Student: The target is a bacterial 2'-5' RNA ligase family protein: MVRRSNREKGATPLENPAVFERPLILTLRMDDPSQDRFDRLREEYFPKERNFIPAHLTLFHKLPGDREREIAATLYDLCGRQEPFSLAATGLVFMGRGVGYRLESSTLPAVRKTLADEWWPWLGAQDRRGFRPHVTVQNKVPPQEARALHRRLEETFAPFEVGAKGLLLWRYLGGPWEPAGSYGFRG
The starting design is a minibinder of 63 residues: MLERFARRFLSRDDDGGGESTERRRAEFRRFYKPWWRSLAKRDRAPTAEERELLSQLFRRVAR

Structure prediction before any mutation:
Amino acid sequence: MVRRSNREKGATPLENPAVFERPLILTLRMDDPSQDRFDRLREEYFPKERNFIPAHLTLFHKLPGDREREIAATLYDLCGRQEPFSLAATGLVFMGRGVGYRLESSTLPAVRKTLADEWWPWLGAQDRRGFRPHVTVQNKVPPQEARALHRRLEETFAPFEVGAKGLLLWRYLGGPWEPAGSYGFRG
Amino acid sequence: MLERFARRFLSRDDDGGGESTERRRAEFRRFYKPWWRSLAKRDRAPTAEERELLSQLFRRVAR
């Protein structure tokens, strides 16, 4: 049995409890038509009592809140060098208790990799796993309801384009997300 | 704009009804979505005052 501890060899001091106290979330800023499209889908399919955050494509789920200024500076610099680009919604993803749209891009994985390489010591297991960009439009429903929606959406699915305009930083406060910053692609 | 919305929204009594609760949440979402998009388009973070108001709003709608 291997104990997992921040004090064991291979752990860094920056992986301490402060990372988990005030986590930040990084998402893609989509163009307005795409944001509207996914927001309307959430209004229709996401349980209404839990639908407080906008539709989103997450790059990082848990960044250290005590590093917010350093993270913001990195985002400002990176996004200042990145041109806007496109993604394609290429299919649907069954998520057990929900449904999402799979998004693909030739550019987004490189943008994410640049940030992951810089922030690697701070990343938890979820953010160190493979990057599979998606936008969830339904979650927290019974699996039968999710399967029915997945099948119904697949019957009429056609690929569509999603514009990538920048990155959005959010502060997780145990429920809804608080905006922390926006960084436009200006390259 | 956030201050005016928050003043009105937070001053209302919480009647605890399911339909009233959902109506209140929908009202917040209708205000919140264009507001954060406006911030994003201007590459602006919320001010400290705006963050405090958002915290109060989020607590109210999470009930």
Where do the two meet?

Tutor: The structures here are predictions, and every effect on binding is computed from their interfaces rather than measured. The target offers an acidic helix carrying Asp32, Asp36, Asp39 and Glu43, beside strands bearing the nonpolar Leu168, Trp170 and Pro179. The binder's second helix faces the acids with Arg29, Lys33, Arg37 and Lys41, and rests Trp36 against target Leu168 and Trp170. In the following loop, binder Asp43 pairs with target Arg29 and Arg186. From the third helix, Arg51 forms a salt bridge with target Glu178, and Phe58 lies against target Pro176 and Glu178.

Student: What does D43K/F58R do to the binder?

Tutor: Predicted affinity falls, and the variant has no reliable placement on the target. Lys43 puts a positive charge where aspartate pairs with two target arginines, while Arg58 replaces a ring that covers target Pro176. Either could be responsible.

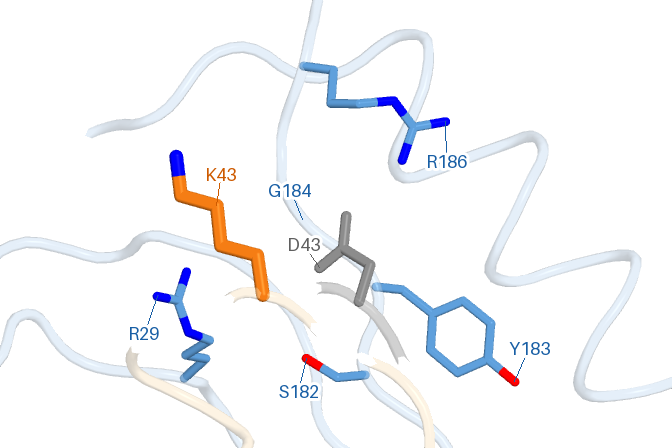
D43K near target Arg29 and Arg186, with the old side chain gray, the new one orange and target residues blue. Dashes in these pictures mark polar contacts in a single prediction; the text follows the consensus of the predictions, so the two can differ.

Student: How about R29H/Y32F/D43Q?

Tutor: It is computed to be unfavorable. Binder Arg29 and Asp43 both make salt bridges that largely neutral replacements cannot match, and Tyr32 hydrogen-bonds to the backbone of target Trp177. Lost charge pairing is a plausible cause, but the new arrangement is too uncertain to tell.

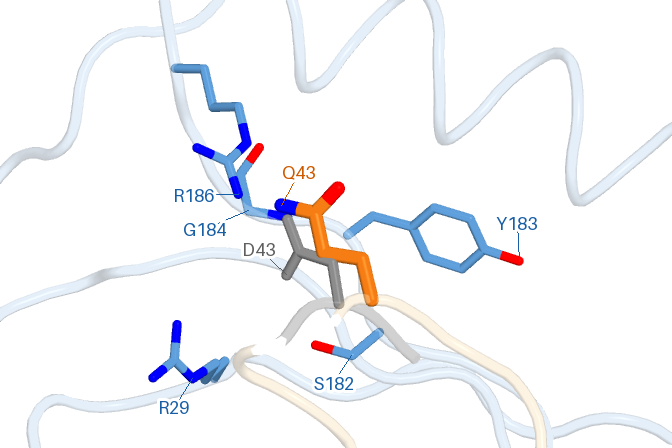
D43Q beside target Arg29, Gly184 and Arg186.

Student: And A40T/K41W?

Tutor: Predicted affinity falls here too, with no dependable model of the complex. In the starting binder, the Ala40 backbone hydrogen-bonds to target Arg29 and Ser182, and Lys41 pairs with target Asp32. Tryptophan cannot keep that salt bridge, and branched threonine may suit the helix less well.

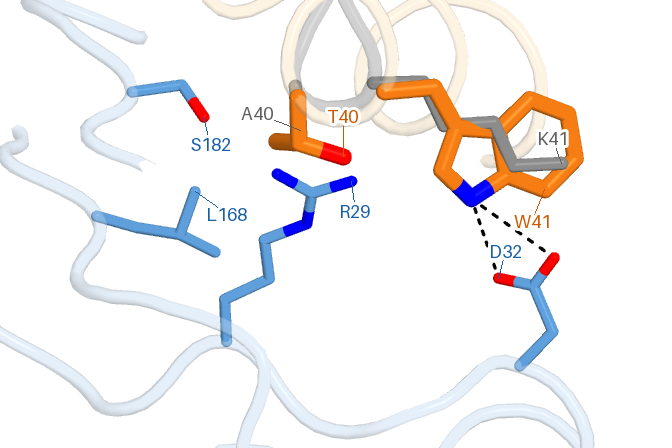
A40T/K41W with target Arg29, Asp32, Leu168 and Ser182.

Student: What happens with E22Y?

Tutor: This mutation is computed to be unfavorable. Glu22, in the binder's second helix, only grazes target Lys48, and the tyrosine variant cannot be placed with confidence. So faint a contact does not explain the loss.

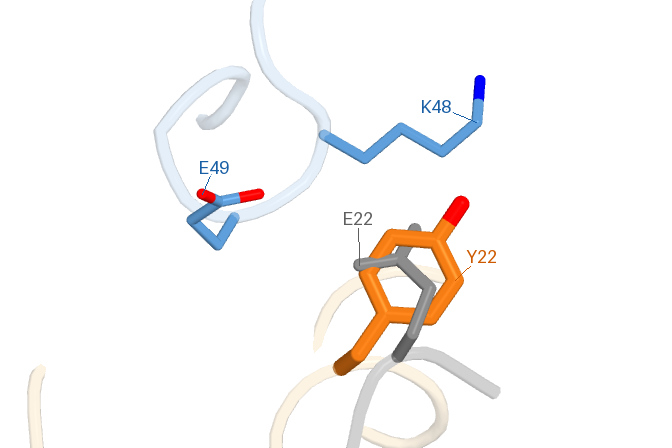
E22Y near target Lys48 and Glu49.

Student: What about W36L/A45Y?

Tutor: Predicted affinity falls, leaving the binding geometry unresolved. Binder Trp36 spans target Gln35, Pro54, Leu168 and Trp170, whereas loop residue Ala45 just brushes target Ala180 and Gly181. Leucine probably covers that broad patch poorly, though a bulky tyrosine in the loop could also cost something.

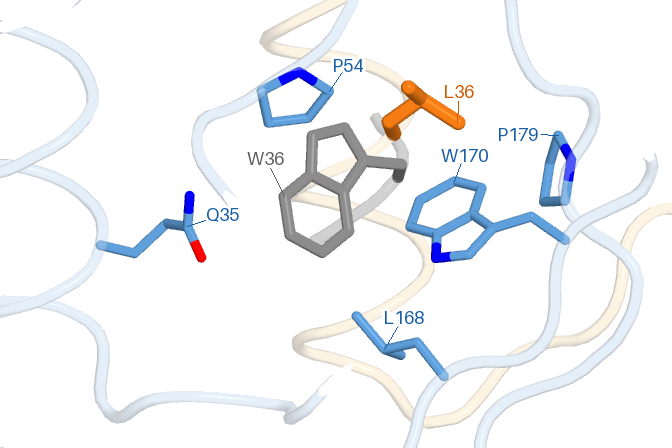
W36L among target Gln35, Pro54, Leu168 and Trp170.

Student: How does K33R fare?

Tutor: Predicted affinity rises, making this the best design so far. Binder Lys33 lies against target Asp39 and forms a salt bridge with Glu43. Arg33 keeps the bridge and now rests against Glu43 itself, while binder Tyr32 loses its contact with target Pro179. Arginine's broad, flat charged group may fit this acidic helix better. The next variants carry it.

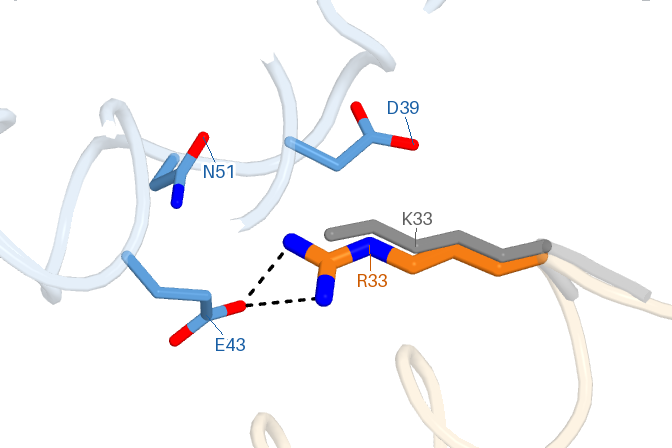
K33R beside target Asp39, Glu43 and Asn51.

Student: What comes of adding F58Y/R60K?

Tutor: The pair is computed to be unfavorable. Binder Phe58 sits against target Leu173, Pro176, Trp177 and Glu178, while Arg60, on the same helix, has no lasting target contact. Both mutations are conservative, and without a trustworthy pose the contacts offer no explanation.

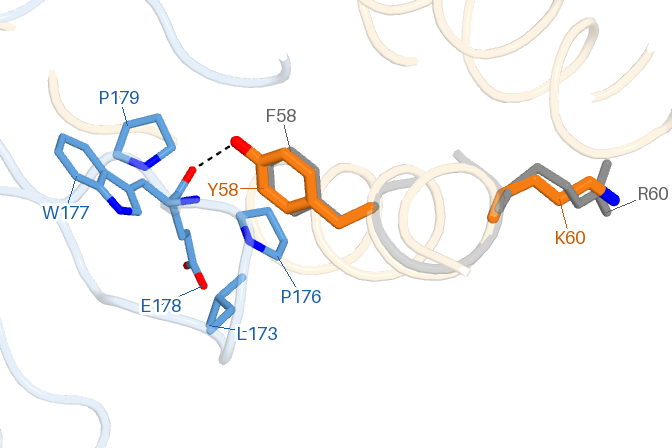
F58Y/R60K with target Leu173, Pro176, Trp177 and Glu178.

Student: And R29E/A45I/F58M?

Tutor: Predicted affinity falls sharply, and no clear binding mode emerges. Glu29 reverses the charge of a binder residue paired with target Glu43, so repulsion is a reasonable suspect. However, the binder also gains bulk at loop position 45 and loses its ring at 58.

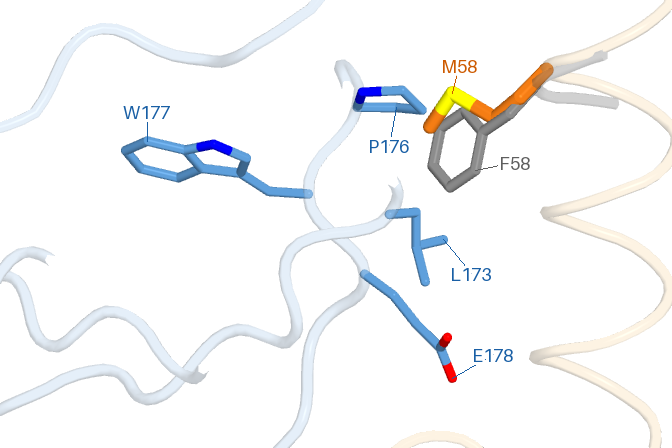
F58M, laid onto the earlier design's pose, near target Leu173, Pro176 and Glu178.

Student: What does R33L/L39A/R51K do?

Tutor: It is computed to be strongly unfavorable. Leu33 cannot keep the salt bridge to target Glu43, and Ala39 trims a side chain that touches target Pro179. Lys51 stays positive but may reach target Glu178 differently. These are inferences from the old contacts, since the variant's position is uncertain.

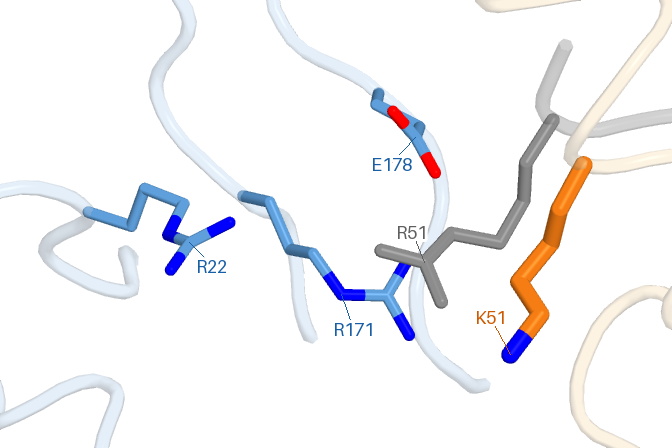
R51K with target Arg22, Arg171 and Glu178.

Student: How about Y32E/K41I/A45G?

Tutor: There is a large fall in predicted affinity, with no convincing complex. The binder trades the tyrosine bonded to target Trp177 for an acid and loses the lysine paired with target Asp32. Both shifts in charge seem ill suited to an acidic site, and glycine may loosen the loop.

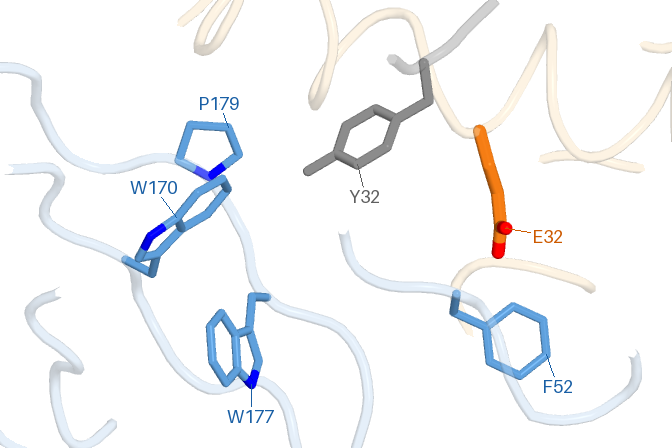
Y32E, laid onto the earlier design's pose, near target Trp170, Trp177 and Pro179.

Student: What about R29K/R33M/R37T?

Tutor: Predicted affinity falls steeply. In the best design so far, Arg29 and Arg33 pair with target Glu43, and Arg37 with target Asp32 and Asp36. Of these binder positions, only 29 stays positive. The new contacts cannot be read reliably, but weaker charge matching along the acidic helix is a likely cause.

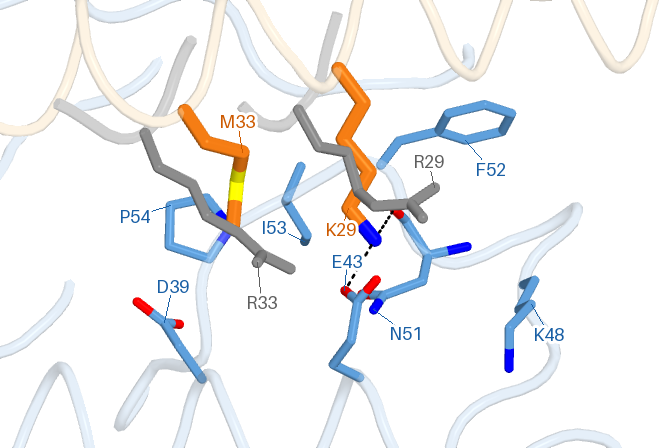
R33M and R29K near target Asp39, Glu43 and Asn51.

Student: And Y32F/A40Q?

Tutor: This is computed to be favorable, and both mutations are kept. Without the hydroxyl, binder Phe32 gives up the hydrogen bond to target Trp177 and settles against Pro54 and Pro179. Binder Gln40 lies along target Arg29, Leu168 and Ser182, in place of alanine's backbone hydrogen bonds. Nearby, binder Trp36 shifts from target Gln35 and Pro54 to Pro179 and Gly181, and binder Arg37 moves its packing from target Gln35 to Asp32. The helix may fit more snugly, though neither mutation can take the credit alone. Y32F also appears in an earlier losing variant, so a group's result need not apply to each member.

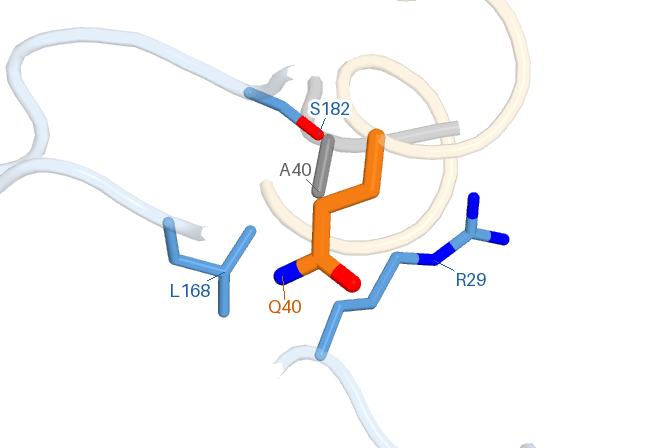
A40Q against target Arg29, Leu168 and Ser182.

Student: What happens with D43H/F58L?

Tutor: Predicted affinity falls. Binder His43 keeps the hydrogen bond to the backbone of target Gly184, but meets Arg186 through a hydrogen bond and packing instead of a salt bridge. Binder Leu58 still touches target Pro176 and Glu178, exchanging Pro179 for Leu173. Losing the charge, the aromatic ring or both may account for it.

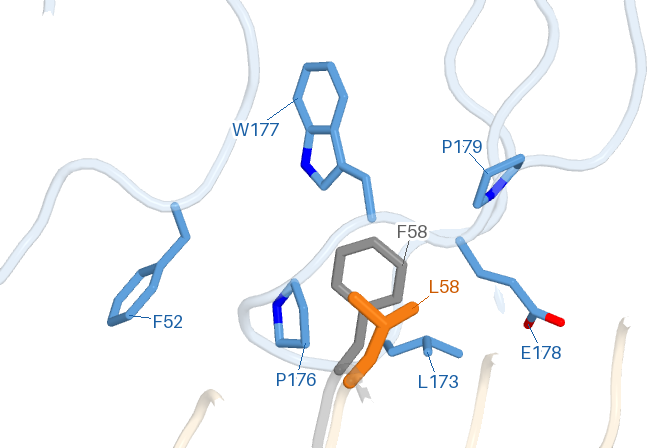
F58L among target Leu173, Pro176, Glu178 and Pro179.

Student: How does S55H/F58Y fare?

Tutor: Predicted affinity rises, and this becomes the best design so far. Binder Ser55 hardly reaches the target, whereas the larger His55 lies against target Glu178 and hydrogen-bonds to it. Binder Tyr58 keeps a ring on target Pro176 and Glu178, trades Pro179 for Leu173, and adds a hydrogen bond to the Trp177 backbone. Elsewhere in the binder, Gln40 gains a backbone hydrogen bond to target Ser182, while Trp36 and Pro46 lose some packing. The added polar bonds plausibly help. Since F58Y loses when paired with R60K in an earlier design, its value may depend on its neighbors.

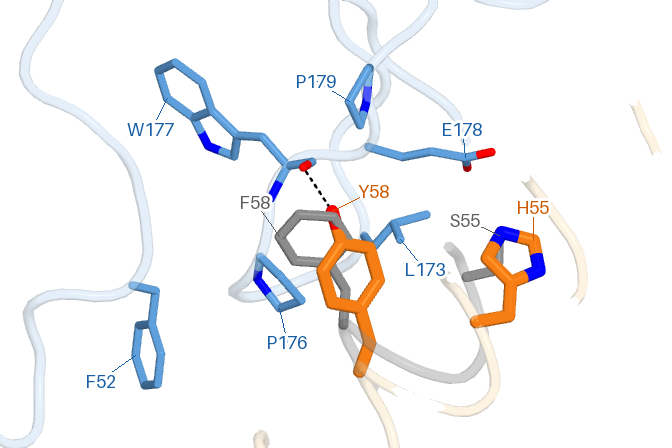
S55H/F58Y with target Leu173, Pro176, Trp177 and Glu178.

Student: What does E22D do?

Tutor: Predicted affinity is essentially unchanged, so Glu22 stays. In this binder it touches target Lys48 but also sits near the like-charged Glu49. The shorter aspartate keeps neither contact, perhaps shedding a small attraction and a small repulsion together.

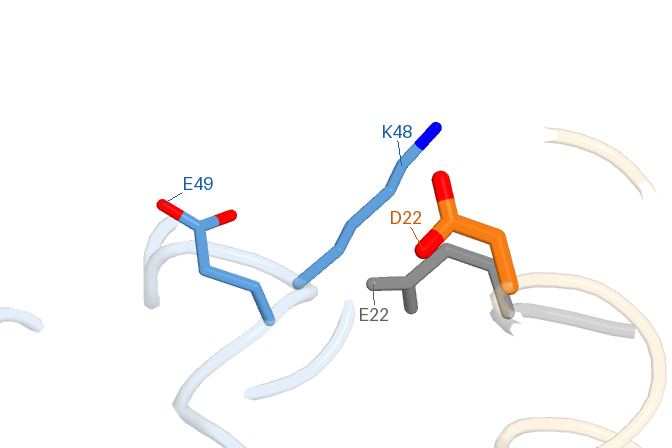
E22D near target Lys48 and Glu49.

Student: And S20A/P34R/A62L?

Tutor: The variant is computed to be favorable, and all three mutations carry forward. Near the end of the binder's third helix, Leu62 reaches target Phe52 and Pro176, nonpolar residues that alanine leaves uncovered. Positions 20 and 34 have no stable target contact before or after, though replacing serine and especially proline may steady the second helix. Other contacts shift too: binder Trp36 gains target Leu168 and Ser182, binder Leu54 takes over from Tyr58 against target Glu178, and binder Gln40 loses its backbone hydrogen bond. New packing and helix stability cannot be separated here.

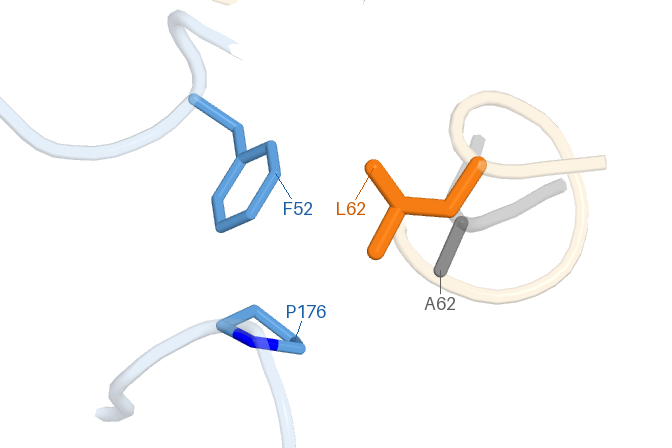
A62L beside target Phe52 and Pro176.

Student: What about R51M/Y58V?

Tutor: Predicted affinity falls. Binder Met51 removes a close approach to the like-charged target Arg171 and rests on Glu178 and Pro179, but forfeits the Glu178 salt bridge. Binder Val58 keeps only target Pro176, losing Leu173 and the hydrogen bond to Trp177. Packing also changes at binder Trp36, Asp43 and Leu54. The lost polar bonds and smaller side chain at 58 probably outweigh any relief from repulsion.

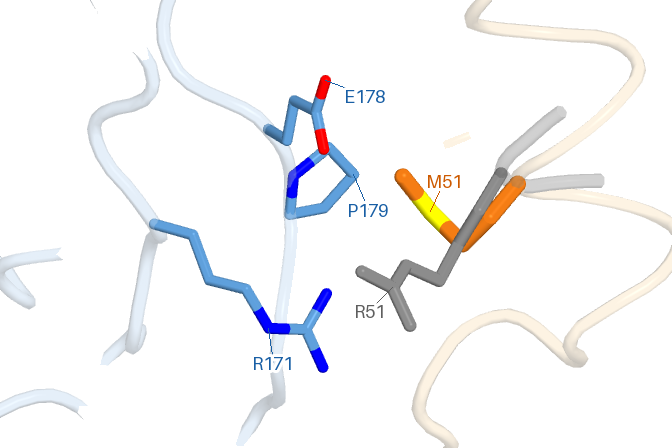
R51M with target Arg171, Glu178 and Pro179.

Student: Which design is best overall?

Tutor: It carries S20A/Y32F/K33R/P34R/A40Q/S55H/F58Y/A62L, with a confidently modelled interface and predicted affinity far above that of the start. Its sequence is: MLERFARRFLSRDDDGGGEATERRRAEFRRFFRRWWRSLQKRDRAPTAEERELLHQLYRRVLR

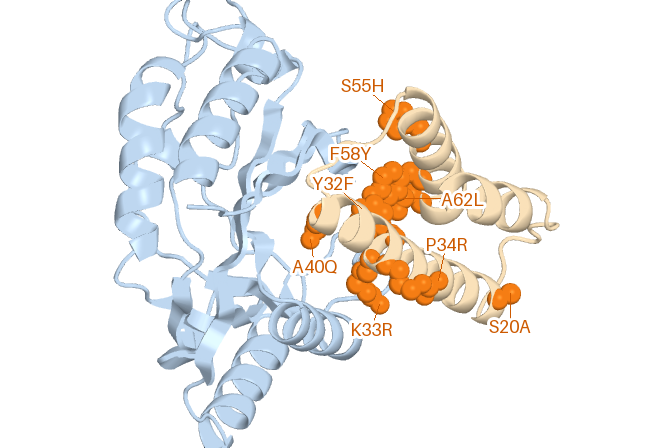
The whole final complex, with the target pale blue, the binder pale orange and side chains that differ from the start as orange spheres.

Student: So what does this target want from a binder?

Tutor: The predictions favor positive side chains facing the target's acidic helix: arginines at binder positions 29, 33 and 37, and lysine at 41. The preference for arginine over lysine at 33 is the only gain traced to a single mutation. Alongside them, aromatic binder residues Phe32, Trp35 and Trp36 together cover the target patch formed by Pro54, Leu168, Trp170 and Pro179, with binder Gln40 at its edge. In the loop the preferred charge reverses, as binder Asp43 meets target Arg186.

On the third helix, the predictions favor Arg51 and His55 as polar partners for target Glu178, a Tyr58 that both packs and bonds to the target backbone, and a nonpolar Leu62 against target Phe52 and Pro176. They disfavor variants that remove or reverse the salt-bridging charges, shrink Trp36, or take the aromatic ring from 32 or 58, as well as tyrosine at 22. Most of those warnings come from combined mutations, so they are firmer as a pattern than for any single position.